Researcher: The target is a DUF2113 domain-containing protein from Candidatus Methanollivieraceae: MNIAIDSDDEEGKVITRETIIDIVQDLNLTNVIEDVNVFVRPKEPVFIVLLSSKMGAYEQKNVRKNITDCLLRVIPEGFRVRKRIVDNNTFAIIASEDPIKGGWVKKAVKMMRDIQN

The starting minibinder is: SYKDELIEAIKNGDDKRTAEVAKEAALTMTEKEMEKLLYSVISYFMKNYPHPSWKFGIFKIAYTFEKYGPNQ

Predicted starting complex, target first:
């Protein structure tokens, strides 16, 4: 079941939902990845890509790596990429120029991981 | 309560309503209250809903809190 989550101001963005769908297709992962959403933090060049899949989190390790490697080829130079496991079926790829400070997205990921454990 | 409103909005897949309620919470609550609110909503869905779809709603709350919340 797919939920579309709007990001503010998608005009001119390097990373869009279509960008990630193209990567998933190129990697032959369309049967594995169930949903994709992209958020762009307001007033900062931070991209947050959420993916859900049929596989569990530890089984997704190579999938996360392969998607991240493809993403690194399309993002601007100077961006750093971080991978975060959200739960058993969902992970986030976070791209930013600066080290990510303790924002609310980071808090949410930590809360989900703490509750699951 | 904000908790009940956010749960209802996420259940309905109502991203606009989720953002509206989260904005109101961010403008009226302290950071600690917002943390407790977010934790309580996450706890509810993790206990009652095995499907991952509600997680996008959680990130909508977090995104809205970053946009409108205290700059702490």
């Amino acid at each position: 079941m797919n939920i579309a989550i709007d990001s503010d101001d998608e005009e001119g963005k390097v990373i869009t939902r279509e960008t990630i769908i193209d990567i998933v297709q190129d990697l032959n992962l369309t049967n594995v990845i169930e949903d994709v959403n992209v958020f762009v933090r307001p007033k900062e060049p931070v991209f947050i890509v959420l993916l859900s899949s049929k596989m569990g989190a530890y089984e997704q390790k190579n999938v996360r790596k392969n998607i991240t490697d493809c993403l690194l080829r399309v993002i601007p130079e100077g961006f750093r990429v971080r991978k975060r496991i959200v739960d058993n079926n969902t992970f986030a790829i976070i791209a930013s120029e600066d080290p990510i400070k303790g924002g609310w997205v980071k808090k949410a990921v930590k809360m989900m991981r703490d509750i699951q454990n | 309560s904000y908790k009940d409103e956010l749960i209802e909005a996420i259940k309905n897949g109502d991203d606009k309503r989720t953002a509206e309620v989260a904005k109101e919470a961010a403008l009226t609550m302290t950071e600690k209250e917002m943390e407790k609110l977010l934790y309580s909503v996450i706890s509810y869905f993790m206990k009652n809903y095995p499907h991952p779809s509600w997680k996008f709603g959680i990130f909508k709350i977090a995104y809205t809190f970053e946009k409108y919340g205290p700059n702490q």

Modeller: Every structure and binding outcome here comes from computational prediction, not measurement.

Researcher: Round one is Ile42Met with Ile58Leu. The binder's Ile42 touches target Met111, Met112 and Ile115, and its Ile58 touches Met112. What is the net effect on binding?

Modeller: Essentially none is predicted, so the starting design remains the incumbent. Both replacements keep those contacts, and Met42 adds target Ala108. This greasy surface seems to tolerate similarly sized hydrophobic side chains.

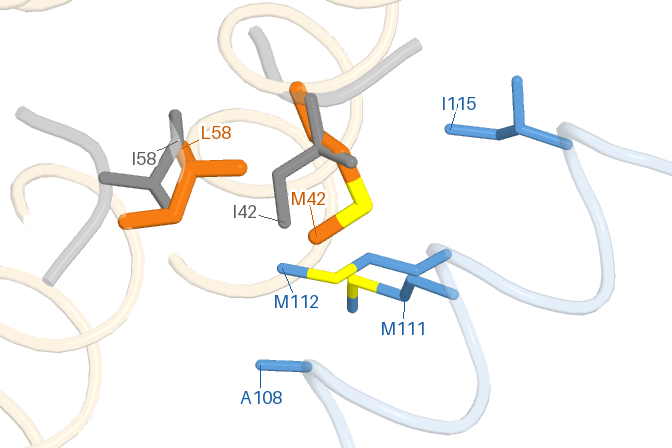
Ile42Met and Ile58Leu by target Met111, Met112 and Ile115, with old side chains gray, new ones orange and target residues blue. Here and below, any dashes link polar atoms that lie close in one sampled model; only those that persist from model to model count as bonds in the text.

Researcher: Next come Ile42Tyr, Met46Ile and Phe65Met. Ile42 and Met46 share target Met112 and Ile115, while Phe65 meets Trp104. Would one anticipate weaker binding than the incumbent's?

Modeller: Yes, weaker binding is anticipated, with no reliable placement of the binder. Tyrosine may be too bulky at 42, but the mutations aren't separated.

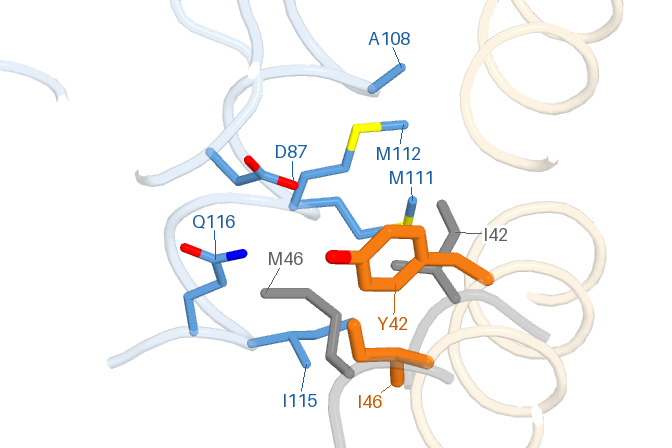
Ile42Tyr and Met46Ile near target Met111, Met112 and Ile115.

Researcher: Met34 rests on target Trp104, and Tyr39 on Met111 and Ile115. Would skipping Met34Tyr with Tyr39Phe mean missing a better binder?

Modeller: No, predicted binding is about the same. Both keep their partners, suggesting that the hydroxyl of the binder's Tyr39 contributes little.

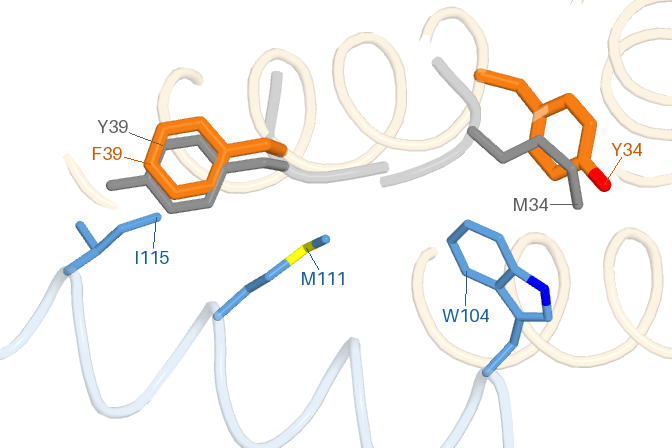
Tyr39Phe and Met34Tyr with target Trp104, Met111 and Ile115.

Researcher: Tyr63 lies against target Arg41, and Lys67 forms a salt bridge with Asp8. Is binding preserved, improved or reduced by Tyr63Phe with Lys67Arg?

Modeller: Improved, in the prediction, making this the incumbent. Phe63 meets target Phe39, Val46 and Val105, and Arg67 keeps the bridge, despite nearing the positive Arg41. Shedding the hydroxyl may let the ring settle among hydrophobic residues, though either mutation could be responsible.

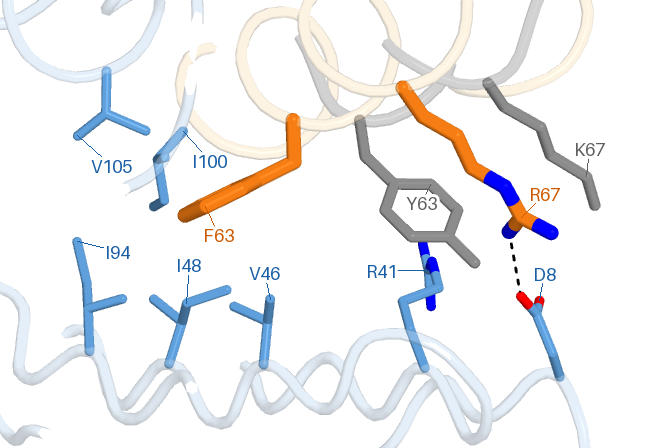
Tyr63Phe and Lys67Arg near target Asp8, Arg41, Val46 and Val105.

Researcher: Now Val21Leu, Ser43Lys and Ala62Phe. Val21 has no consistent partner, Ser43 grazes target Ile115, and Ala62 sits against Trp104 and Val105. Would this outcompete the incumbent?

Modeller: No, it is predicted to lose, and its position is uncertain. A large ring replacing a methyl group could crowd these surroundings, but that is conjecture.

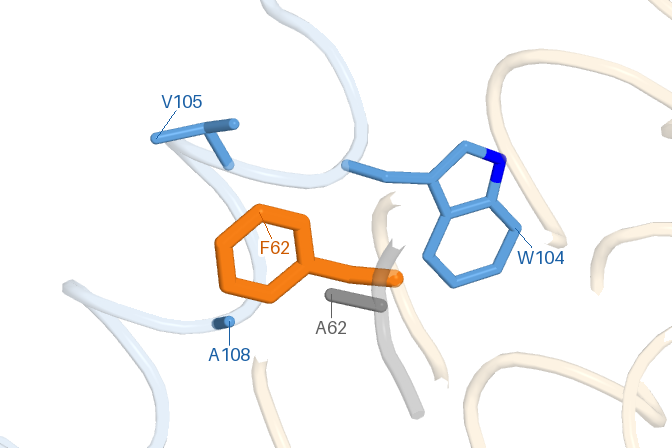
Ala62Phe beside target Trp104, Val105 and Ala108.

Researcher: Leu38 contacts target Trp104, Ala108 and Met111, Phe56 contacts Asp35 and Asn37, and Phe65 contacts Trp104. How do Leu38Met, Phe56His and Phe65Ile affect the favourability of binding?

Modeller: It is about unchanged in the model, so the incumbent stays. His56 hydrogen-bonds to target Asn37, Ile65 still meets Trp104, and Met38 lets go of Ala108. Gains and losses may cancel.

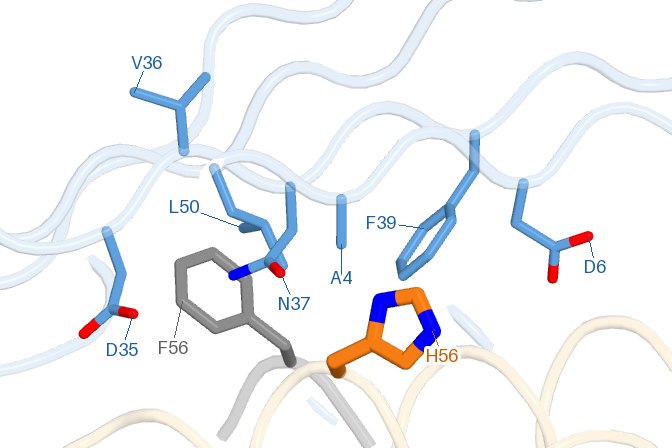
Phe56His near target Asp35, Asn37 and Phe39.

Researcher: What is the net effect of Tyr49Lys with Ala62Phe? Tyr49 is a loop residue without a steady partner, and Ala62 touches target Trp104 and Val105.

Modeller: A predicted loss. Phe62 adds target Ala108, but binder Trp54 and Lys55 lose Met112, and binder Phe59 loses Val105. Lys49 finds no lasting contact, so I suspect the ring displaces its neighbours in this setting.

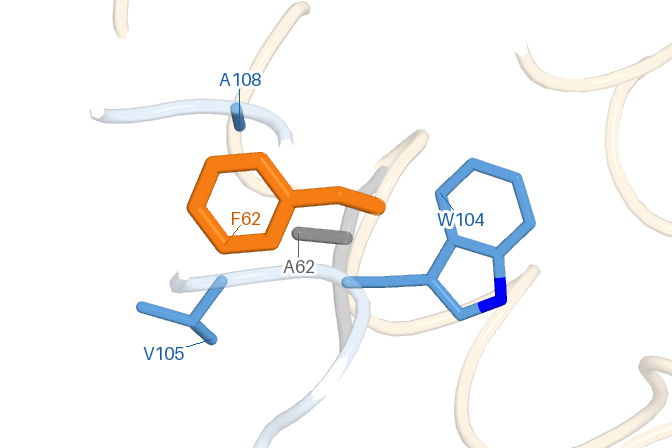
Ala62Phe with target Trp104, Val105 and Ala108.

Researcher: Met46 covers target Met112, Ile115 and Gln116, and Ile58 also touches Met112. Should one expect weaker binding from Met46Thr with Ile58Lys?

Modeller: Yes, far weaker binding is expected, and no dependable complex emerges. A small polar residue and a charged one are probably poor cover for the target's hydrophobic Met112.

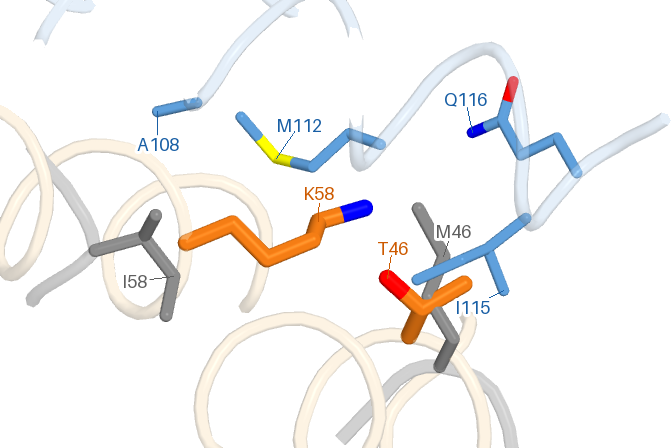
Met46Thr and Ile58Lys, overlaid on the earlier pose, near target Met112, Ile115 and Gln116.

Researcher: Phe56 lies on target Asp35 and Asn37, and Ala62 on Trp104 and Val105. If I drop Phe56Tyr with Ala62Lys, do I miss a better binder?

Modeller: No, predicted binding declines sharply, leaving no trustworthy pose. Burying lysine's charge against those two hydrophobic residues is the likelier problem, though tyrosine isn't cleared.

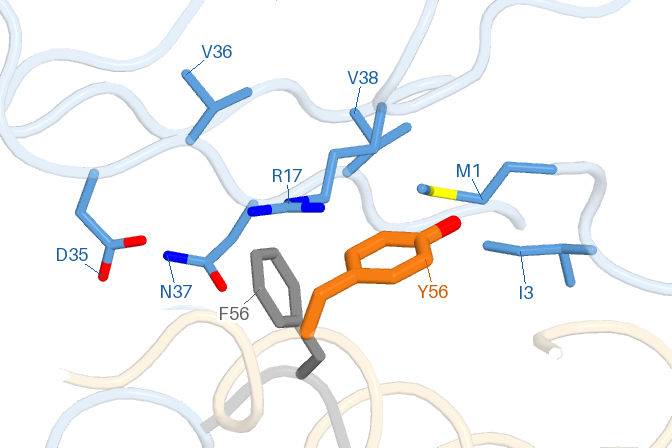
Phe56Tyr near target Asp35, Val36 and Asn37.

Researcher: Take Tyr39Phe, Phe63Met and Phe65Pro. Tyr39 touches target Met111 and Ile115, Phe63 touches Phe39, Val46 and Val105, and Phe65 touches Trp104. Does binding hold, improve or fall?

Modeller: It falls steeply in the prediction, and the binder can't be placed with confidence. Proline lacks the backbone hydrogen a helix needs, so it may disrupt the binder's fourth helix.

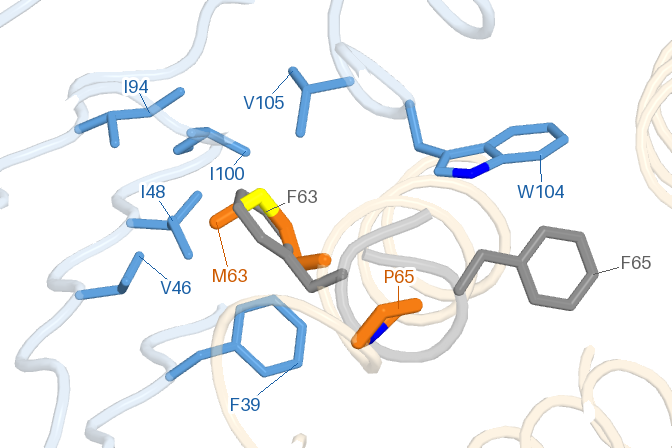
Phe63Met and Phe65Pro, overlaid on the earlier pose, near target Phe39, Trp104 and Val105.

Researcher: Glu35 pairs with target Lys107, Phe56 touches Asp35 and Asn37, and Phe59 nestles among Leu50, Val86, Val105, Val109 and Met112. Would Glu35Lys, Phe56Met and Phe59Leu together beat the incumbent?

Modeller: Probably not; they are modelled as evenly matched, and the incumbent stands. Lys35 forfeits the salt bridge and Leu59 only brushes its neighbours, while Met56 reaches target Val49 and Leu51. The contacts don't clearly explain this tolerance.

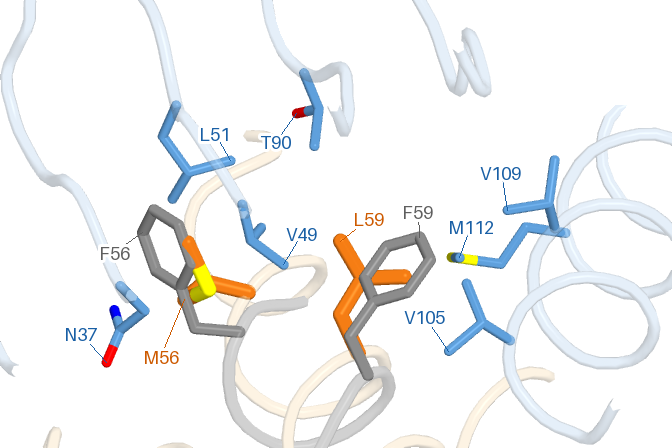
Phe56Met and Phe59Leu near target Asn37, Val49, Leu51 and Val109.

Researcher: Ser43 skims target Ile115, Phe59 occupies that hydrophobic pocket, and Arg67 pairs with Asp8. What do Ser43Phe, Phe59Tyr and Arg67Lys do to the favourability of binding?

Modeller: Computed favourability hardly moves, so none is kept. Phe43 leans on target Ile115, Tyr59 meets Ile48, Val86, Thr90 and Met112, and Lys67 pairs with Glu44 instead. These look like equivalent trades.

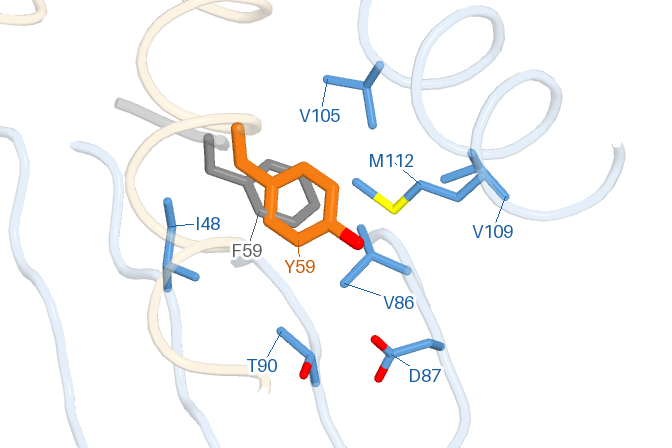
Phe59Tyr among target Ile48, Val86, Thr90 and Met112.

Researcher: And the net effect of Phe59Trp, Phe63Trp and Asn71Arg? Both phenylalanines touch target Val105 and other hydrophobic residues, while Asn71 has no regular partner.

Modeller: No real change is predicted, and the incumbent remains. Trp59 keeps most of the pocket, Trp63 meets target Ile100 and Val105, and Arg71 stays unengaged. Larger rings apparently fit without adding much.

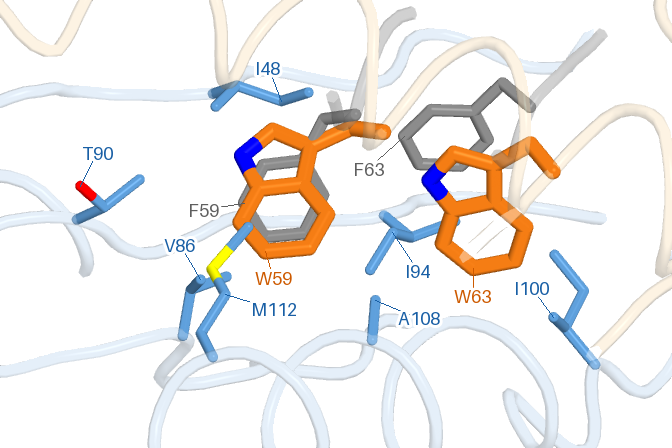
Phe59Trp and Phe63Trp near target Val86, Ile100 and Met112.

Researcher: Now Phe56Lys, Ala62Trp and Glu66Tyr. Phe56 touches target Asp35 and Asn37, Ala62 touches Trp104 and Val105, and Glu66 hydrogen-bonds to the backbone from Lys101 to Trp104. Would you anticipate weaker binding?

Modeller: Yes, much weaker binding is anticipated, without a credible pose. Tyrosine can't reproduce the carboxylate's hydrogen bonds, and tryptophan may overfill position 62, but the blame can't be divided.

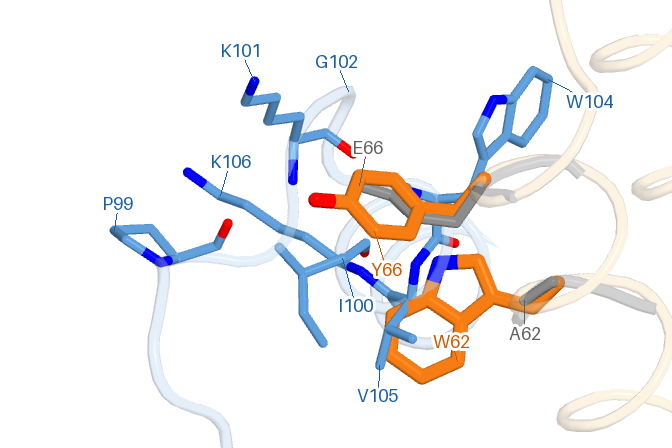
Glu66Tyr and Ala62Trp, overlaid on the earlier pose, near target Lys101, Gly102 and Trp104.

Researcher: Tyr39 contacts target Met111 and Ile115, Met46 contacts Met112, Ile115 and Gln116, and Phe56 contacts Asp35 and Asn37. Would omitting Tyr39Arg, Met46Ile and Phe56Ile cost me a better binder?

Modeller: Yes, the trio is predicted to bind better and becomes the incumbent. Arg39 retains target Met111, Ile46 retains Ile115 and Gln116, and Ile56 retains Asn37. Each touches less than before, so these contacts don't account for the gain.

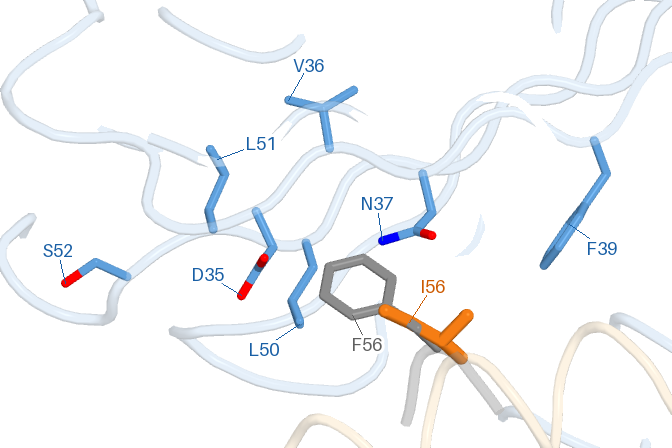
Phe56Ile near target Asp35, Asn37 and Phe39.

Researcher: Ser43 grazes target Ile115, Phe59 sits among Ile48, Val86, Val105, Val109 and Met112, and Phe65 meets Trp104. Is binding preserved, improved or reduced by Ser43Thr, Phe59Glu and Phe65Tyr?

Modeller: Greatly reduced in the model, and the binder shifts. Thr43 and Tyr65 keep their partners, but Glu59 scarcely reaches the pocket. Variants with leucine, tyrosine or tryptophan there hold up, so charge is the likely trouble.

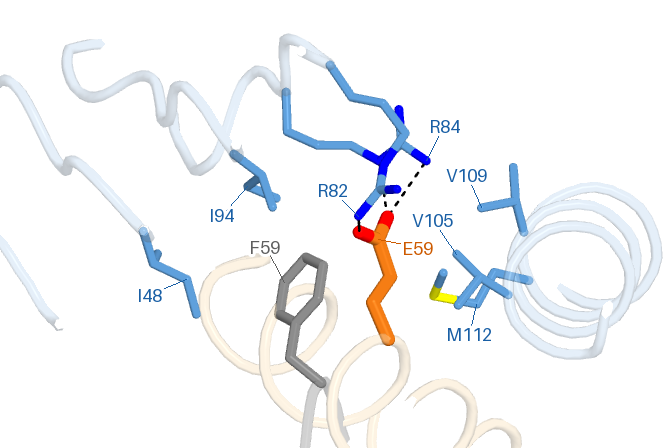
Phe59Glu near target Val105, Val109 and Met112.

Researcher: Next are Leu38Met, Ala62Phe and Glu66Asp. Leu38 and Ala62 both touch target Trp104, and Glu66 hydrogen-bonds to the backbone from Lys101 to Trp104. Would this variant outcompete the incumbent?

Modeller: Yes, it is predicted to, and it takes over. Phe62 lies on target Lys107, Ala108 and Met111, Met38 keeps only Met111, and Asp66 bridges to Arg41. Target Trp104 leaves binder residues 31, 34 and 35 and meets binder Phe59. The accompanying mutations may make room for a ring that fares poorly in earlier combinations.

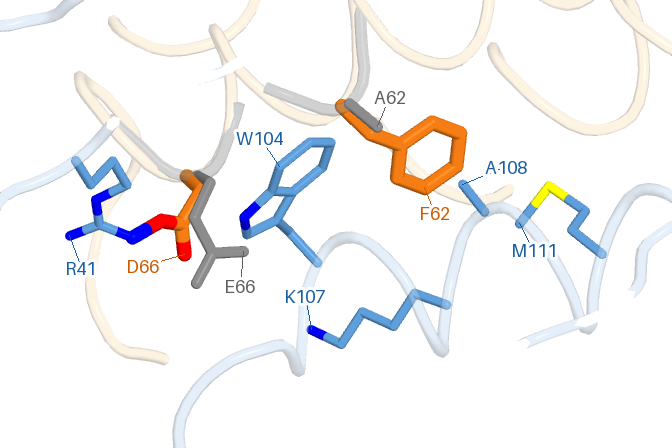
Glu66Asp and Ala62Phe, with the old binder overlaid on the new pose, near target Arg41, Trp104 and Met111.

Researcher: Arg39 touches target Met111 and Ile115, Ile58 touches Met112, and Phe62 covers Lys107, Ala108 and Met111. How do Arg39Lys, Ile58Tyr and Phe62Tyr affect the favourability of binding?

Modeller: It drops heavily in the prediction, with no convincing arrangement. Two tyrosines may bring too much bulk and polarity against the target's helix, though lysine could contribute.

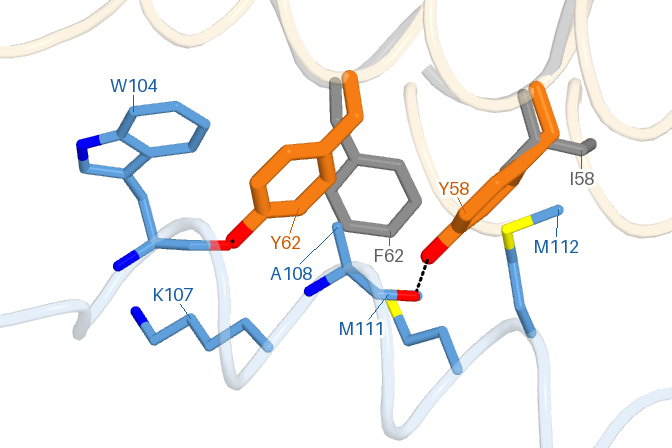
Phe62Tyr and Ile58Tyr near target Ala108, Met111 and Met112.

Researcher: Met38 and Phe62 share target Met111, and Ile58 touches Met112. What is the net effect of Met38Leu, Ile58Met and Phe62Gln?

Modeller: A large predicted loss. Leu38 regains target Trp104 and Ala108, but Met58 hardly reaches Met112, and Gln62 sits against Trp104, Val105 and Ala108. A polar amide probably suits that hydrophobic patch poorly.

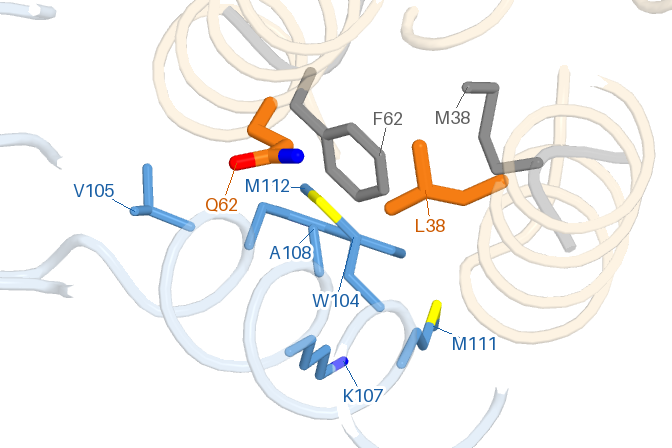
Phe62Gln and Met38Leu near target Trp104, Ala108 and Met111.

Researcher: Which design is best overall?

Modeller: The incumbent carrying Leu38Met, Tyr39Arg, Met46Ile, Phe56Ile, Ala62Phe, Tyr63Phe, Glu66Asp and Lys67Arg. It is predicted to bind far better than the start, with a confidently modelled interface.

Its sequence is: SYKDELIEAIKNGDDKRTAEVAKEAALTMTEKEMEKLMRSVISYFIKNYPHPSWKIGIFKIFFTFDRYGPNQ

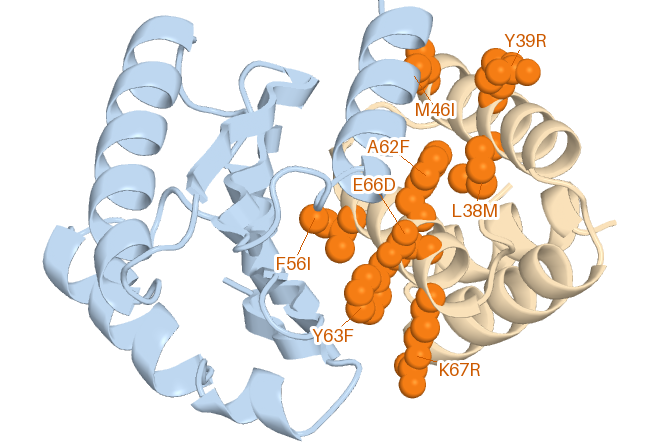
The final complex, with the target pale blue, the binder pale orange and mutated side chains as orange spheres.

Researcher: What does this target want from a binder?

Modeller: The predictions favor hydrophobic side chains at binder positions 38, 42, 46 and 58, covering target Met111, Met112 and Ile115. They favor a large hydrophobic residue at 59, between the target's sheet and helix, and phenylalanine at 63 by target Phe39. Phenylalanine at 62 is favored only in the combination that includes Met38 and Asp66, while 39 and 56 accept varied side chains.

Around that core, binder Glu31, Lys55, Lys60, Asp66 and Arg67 pair with target Lys107, Asp87, Asp6, Arg41 and Asp8, respectively. With the caveat that mutations come in groups, the predictions argue against charge at 58, 59 or 62, glutamine at 62, tyrosine at 42, 58, 62 or 66, and proline within the binding helix.